# Fitting a helical minibinder to a ChrR-like cupin domain

The starting design is a 64-residue minibinder with two helices, set against a ChrR-like cupin domain-containing protein from Pseudomonadota. All structures and binding outcomes here are predictions from a computer model, not measurements.

Target: MNAAVMEQQPVLKVAAGMASQQDWFQCDDTFSMKVLSVDEARFSVEVLFKIKAGYRSGKHKHTCETHVYVVQGKVKNHTIGCTFGVGDYCYQPDDDIHDEEFLEDTIVYASYRGHKDTLVEFYDDDGKVCREFKVADFTAALQS

Starting design: MRRYSEAERRRIAALAAAYKRRAEKILREIKELKKNGGDPEEIRRLKKLRKKVLQKAWQLKMQL

The binder's second helix makes most of the contacts. Its K51, L54, Q55, W58 and M62 lie over a largely nonpolar target surface that includes F25, C27, F31, M33 and F133. Around this patch, binder K20 and K61 form salt bridges with target D137, while binder R3 and R9 pair with target D125 and D124. Each candidate carries several binder mutations and is compared with the working design, the best so far.

## 1. R9K + R50Y + Q59R

Binder R9 pairs with target D124, while R50 and Q59 hydrogen-bond to the target backbone at A140 and C27.

The candidate comes out ahead in the prediction and becomes the working design. All three interactions survive. R59 also rests against target D28 and forms a salt bridge with D29, and binder R3 gains one with target D126, although binder E6 now sits near the like-charged D124 and D126. Added charge pairing may help, but no mutation can be credited alone.

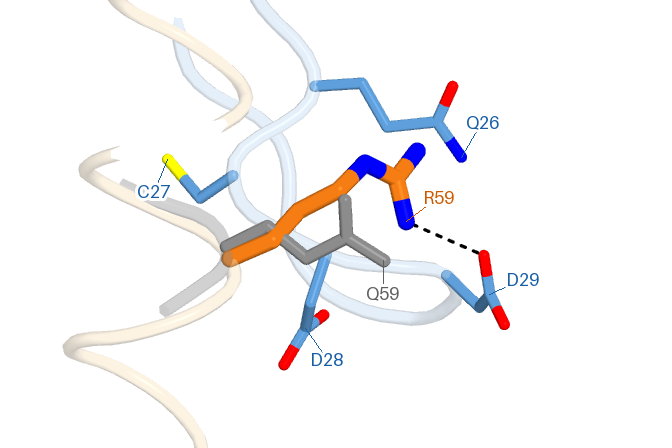
Q59R beside target C27, D28 and D29, with the old side chain gray, the new one orange and target residues blue. Dashes in these pictures mark polar contacts in a single prediction; a bond that most other predictions lack is treated as absent in the text.

## 2. K51Y + L54P + M62R

Binder K51 and L54 touch target F25, with L54 also covering A140 and A141. M62 nestles among target C27, D28, F31, R131 and F133.

Predicted affinity falls sharply, and the model finds no reliable placement. Proline tends to break helices, and arginine brings charge to a site lined by phenylalanines, so either could be responsible.

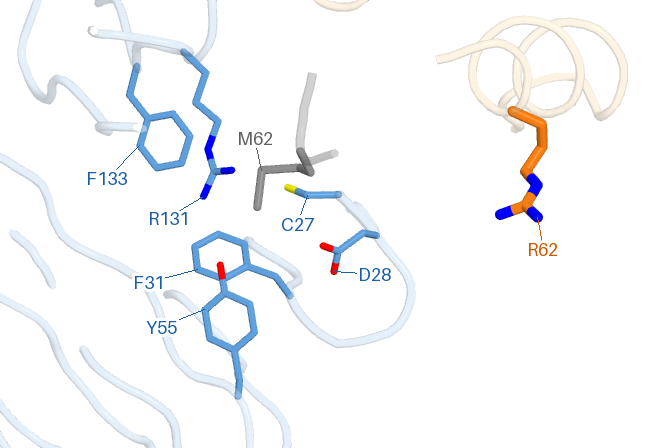
M62R, overlaid on the earlier pose, near target F31, R131 and F133.

## 3. K9Q + K34E + W58F + R59Q

Binder K9 and R59 pair with target D124 and D29. W58 covers the central nonpolar patch, and K34 has no lasting contact.

By the model, this candidate is much less likely to bind. F58 reaches the same target residues as the tryptophan, but neither glutamine retains its salt bridge. Removing positive charge opposite an acidic surface may contribute, though the contacts do not clearly explain so large a drop.

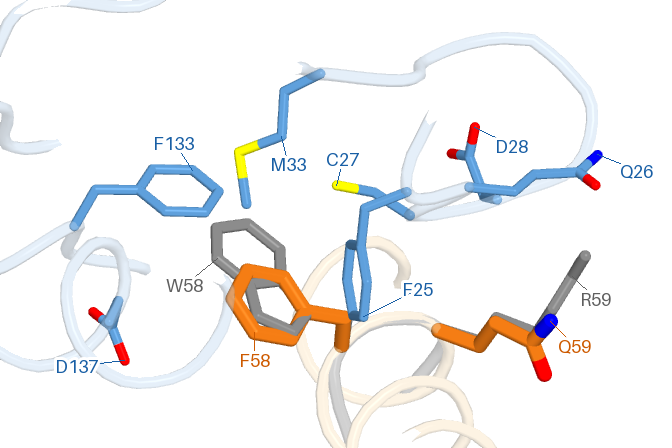
W58F and R59Q with target F25, C27, D28, M33 and F133.

## 4. E6D + K9N + R59I + L64I

Binder E6 lies near target D124 and D126, K9 and R59 make their salt bridges, and L64 touches target C130.

The combination falls behind in the prediction. D6 remains near like charges and I64 still meets C130, but N9 loses the target and I59 keeps only the backbone bond. Binder R3 and K61 also lose their links to target D126 and E132. A thinner polar network is the likely cost.

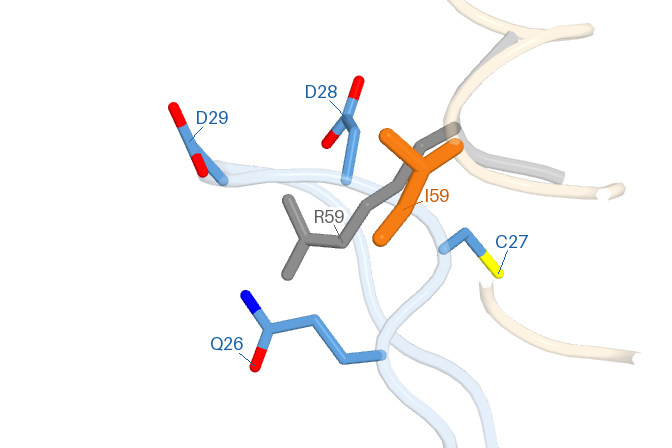
R59I beside target C27, D28 and D29.

## 5. Q55V + W58M + L64Q

Binder Q55 and W58 share target F25, with W58 extending to C27, M33, F133 and D137. L64 meets target C130.

Predicted affinity drops steeply, with no dependable pose. Methionine lacks a flat ring to cover the patch, and valine is a poor helix former; both are plausible causes.

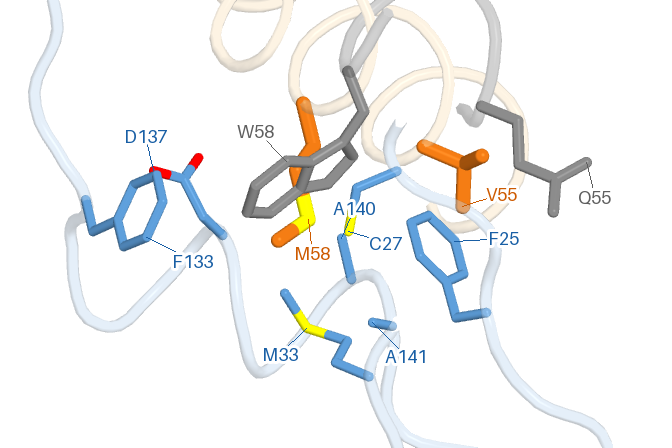
W58M and Q55V near target F25, C27, M33 and F133.

## 6. K9L + K51R + L54I + M62F

These mutations replace the binder's lysine at target D124, two residues touching target F25, and the methionine beside target F31 and F133.

The model rates binding as less likely, and the pose shifts. L9 moves to target K128 and C130, R51 hydrogen-bonds to S144, and F62 reaches Y55 but leaves R131. The new contacts apparently fail to repay the lost salt bridges to target D124 and, from binder K20, to D137.

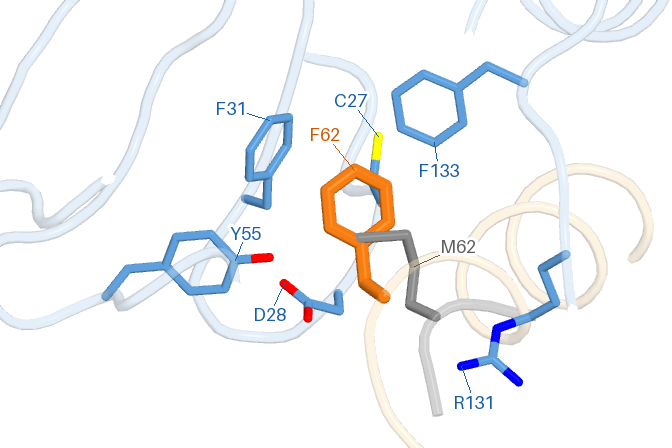
M62F among target F31, Y55, R131 and F133.

## 7. E6R + K9G + L54K + M62F

Binder E6 and K9 face target D124, while L54 and M62 occupy opposite ends of the nonpolar patch.

This candidate comes out far behind in the prediction and cannot be placed with confidence. Arginine should suit the nearby aspartates, but any benefit is probably outweighed by a helix-loosening glycine or by a lysine charge against target F25.

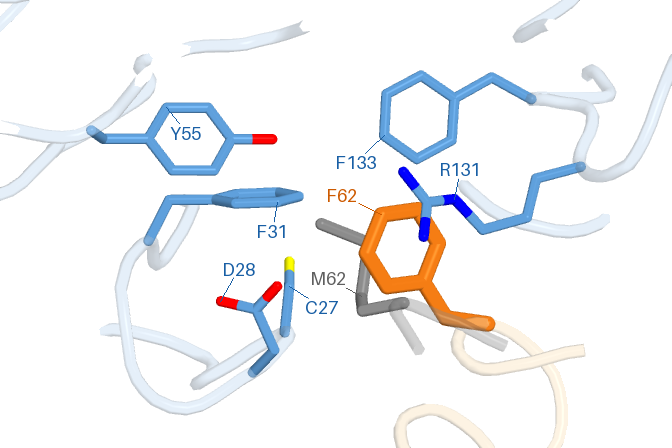
M62F near target C27, F31, R131 and F133.

## 8. R3H + K9R + L27I + R59A

Binder R3 pairs with target D125 and D126, K9 with D124, and R59 with D29. Binder L27 has no regular partner.

Predicted affinity is essentially unchanged, and the working design stays. H3 hydrogen-bonds to D125, R9 keeps the salt bridge, and I27 grazes target Q143. A59 preserves the bond to target C27, which needs only the backbone. The salt bridges from positions 3 and 59 therefore seem dispensable in this combination.

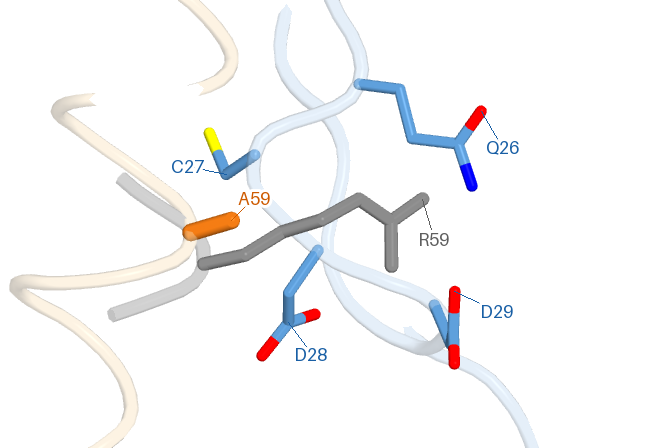
R59A beside target C27, D28 and D29.

## 9. R3Q + Y50F + L54I + M62F

Binder R3 pairs with target aspartates, Y50 bonds to the backbone of target A140, and L54 and M62 cover the nonpolar patch.

The modelled chance of binding falls a long way. Q3 loses contact, and F50, lacking a hydroxyl, trades its hydrogen bond for packing against target Q143 and S144. I54 loses target A141, and the backbone bonds from positions 59 and 62 disappear. The differently shaped side chains may seat the helix less well.

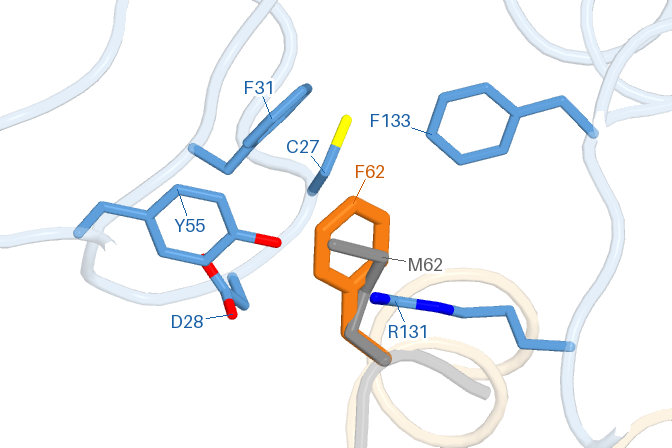
M62F with target D28, F31, R131 and F133.

## 10. K34E + K51R + L54A

Binder K34 is clear of the target, whereas K51 and L54 both lean on target F25.

A large fall in predicted affinity follows. R51 turns toward target A141 and Q143, and A54 reaches only A140. Both thus leave F25, which suggests that covering this ring matters, although the charge reversal at 34 could also contribute.

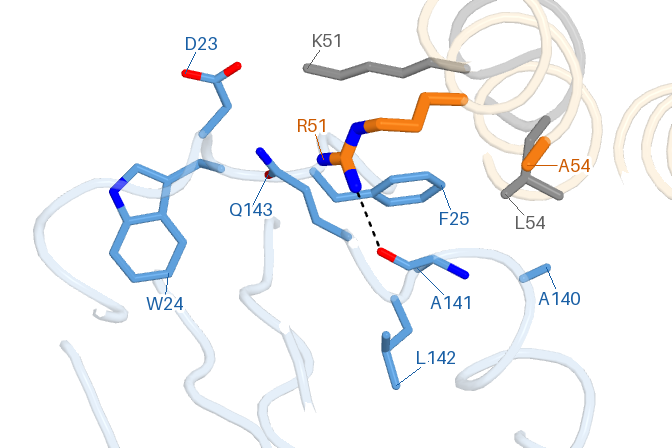
K51R and L54A near target F25, A140, A141 and Q143.

## 11. K34F + L54V + K61E + M62Y

Binder K61 touches target R131, bonds to the E132 backbone and pairs with D137. L54 and M62 flank the central tryptophan, while K34 makes no steady contact.

The candidate trails badly in the prediction, without a trustworthy pose. Glutamate at 61 would face the like charge of D137, a likely penalty on top of two altered packing residues.

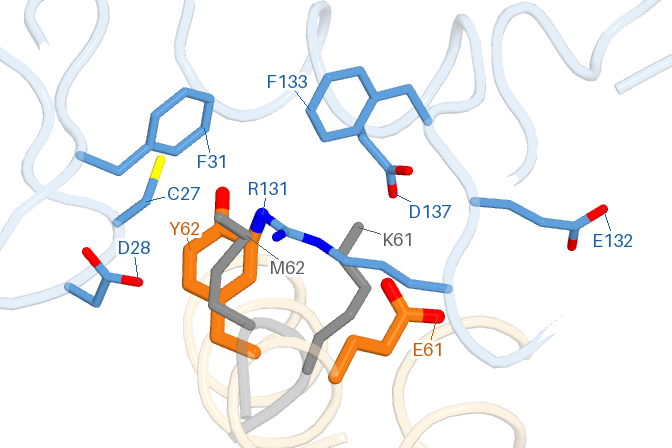
M62Y and K61E near target F31, E132, F133 and D137.

## 12. L54V + M62E + L64F

Binder L54 rests on target F25, A140 and A141, M62 fills the site by F31 and F133, and L64 touches C130.

Binding becomes much less likely, by the model. V54 loses A141, while F64 adds target R131. E62 forms a salt bridge with R131 but abandons both phenylalanines and approaches the negative D28. An ion pair seems a poor exchange for nonpolar packing here.

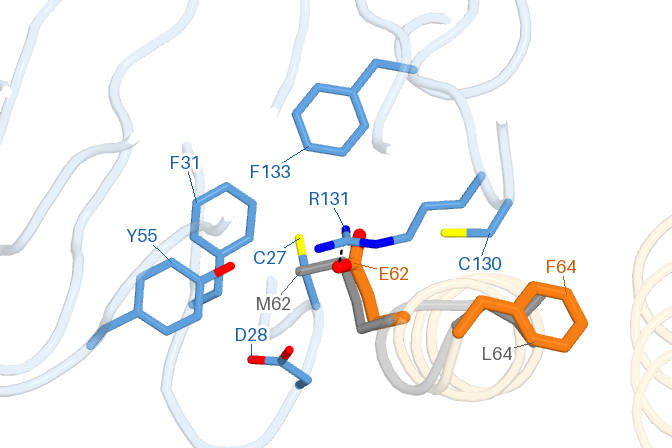
M62E and L64F with target D28, F31, C130 and R131.

## 13. R3N + K20F + N36T + W58F

Binder R3 pairs with target D125 and D126, and K20 with D137. N36 is away from the interface, and W58 sits at its center.

Predicted affinity rises, and this candidate becomes the working design. N3 and T36 make no steady contact, F20 only brushes D137, and F58 retains target F25, C27, M33 and D137 but loses F133. These losses do not explain the gain. W58F also appears in candidate 3, so its effect may depend on the accompanying mutations.

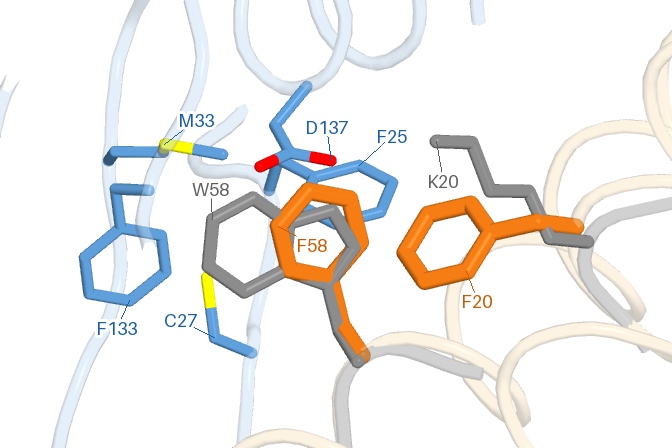
W58F and K20F near target F25, C27, M33 and D137.

## 14. K9G + L27I + K61L + L64G

Binder K9 and K61 pair with target D124 and D137. L27 now rests on target Q143, and L64 skims C130 and R131.

The prediction puts this candidate far behind and settles on no convincing pose. With K20 already replaced, K61L removes the remaining salt bridge to D137, while K9G removes the one to D124. Losing both probably matters.

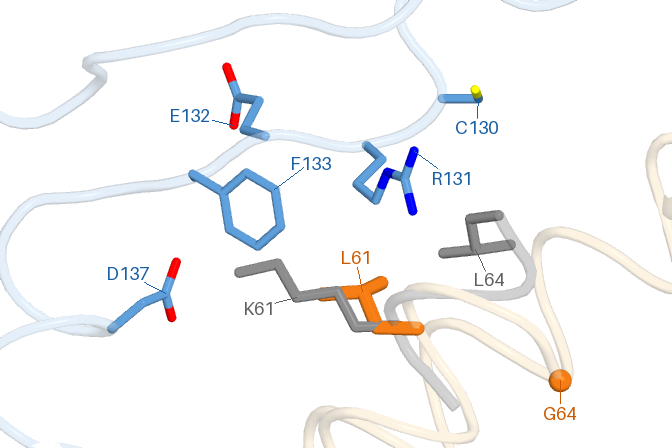
K61L and L64G, overlaid on the earlier pose, near target C130, R131, E132 and D137.

## 15. F20D + L27A + R59M

Binder F20 lies at the edge of target D137, L27 touches Q143, and R59 pairs with D29.

Predicted affinity plunges, and the binder's placement is uncertain. Aspartate at 20 may repel D137, and alanine at 27 offers less packing. R59M is a weaker suspect, given the tie with alanine there in candidate 8.

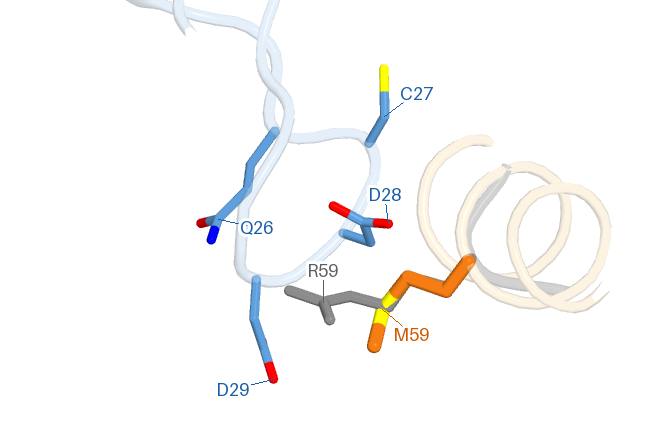
R59M, overlaid on the earlier pose, beside target C27, D28 and D29.

## 16. F20M + Y50Q + K61R + M62W

Binder F20 grazes target D137, and Y50 meets A140, Q143 and S144. K61 and M62 both contact target R131 and F133.

The model finds this candidate far less likely to bind. M20 still grazes D137, but Q50 keeps only its hydrogen bond and R61 only its salt bridge. W62 adds a hydrogen bond to target Y55, yet binder R59 loses its backbone bond to target C27. The larger side chains may disturb the fit.

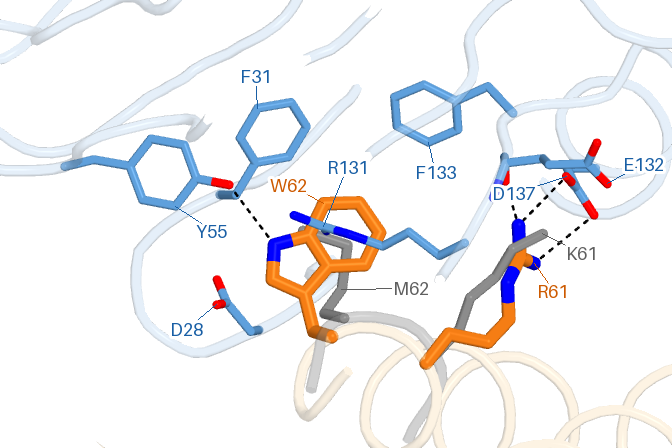
M62W and K61R among target F31, Y55, F133 and D137.

## 17. K51V + L54V + K61V + L64W

Binder K51 touches target S144, L54 covers F25 and A140, K61 pairs with D137, and L64 lightly meets C130 and R131.

The candidate ends up far behind in the prediction, with no credible pose. Three valines could weaken the binding helix, and V61 cannot form the salt bridge.

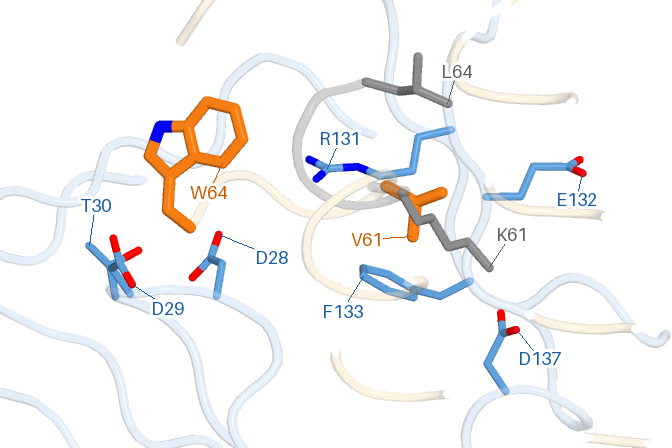
K61V and L64W, overlaid on the earlier pose, near target R131, E132, F133 and D137.

## The resulting design

The best design overall is candidate 13, which carries R3N + R9K + K20F + N36T + R50Y + W58F + Q59R relative to the start. It comes out ahead of the starting design in the prediction, with a confidently modelled interface.

Final design: MRNYSEAEKRRIAALAAAYFRRAEKILREIKELKKTGGDPEEIRRLKKLYKKVLQKAFRLKMQL

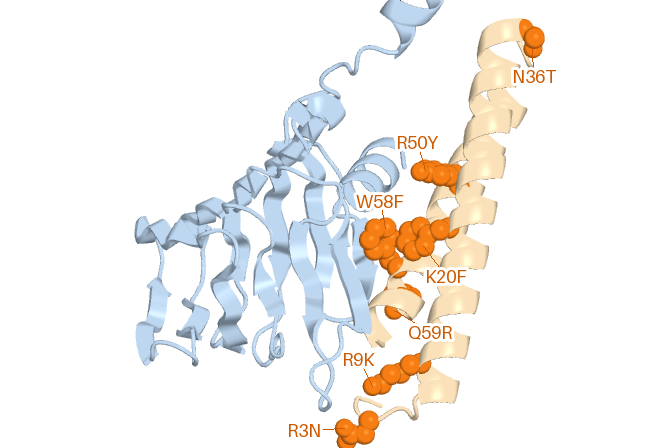
The whole final complex, with the target pale blue, the binder pale orange and side chains that differ from the start as orange spheres.

## What this target favors

The predictions favor an intact helix laid across the target's nonpolar patch. It presents leucine at binder position 54 to target F25 and A140, an aromatic ring at 58 to F25, C27 and M33, and flexible methionine at 62 to F31 and F133. Every candidate that replaces L54, K61 or M62 falls behind in the prediction, although always with other mutations present.

At the rim, the model favors lysine at binder position 61 for target D137 and E132, and lysine or arginine at 9 for target D124. Binder Y50 supplies both packing and a hydrogen bond to target A140. Binder R59 complements target D29, though its backbone bond to C27 may matter more, and the charges at binder positions 3 and 20 can be given up.

The predictions argue against proline, glycine or several valines in the helices, charges on the nonpolar patch, bulky rings at 62, and acidic residues facing target D137.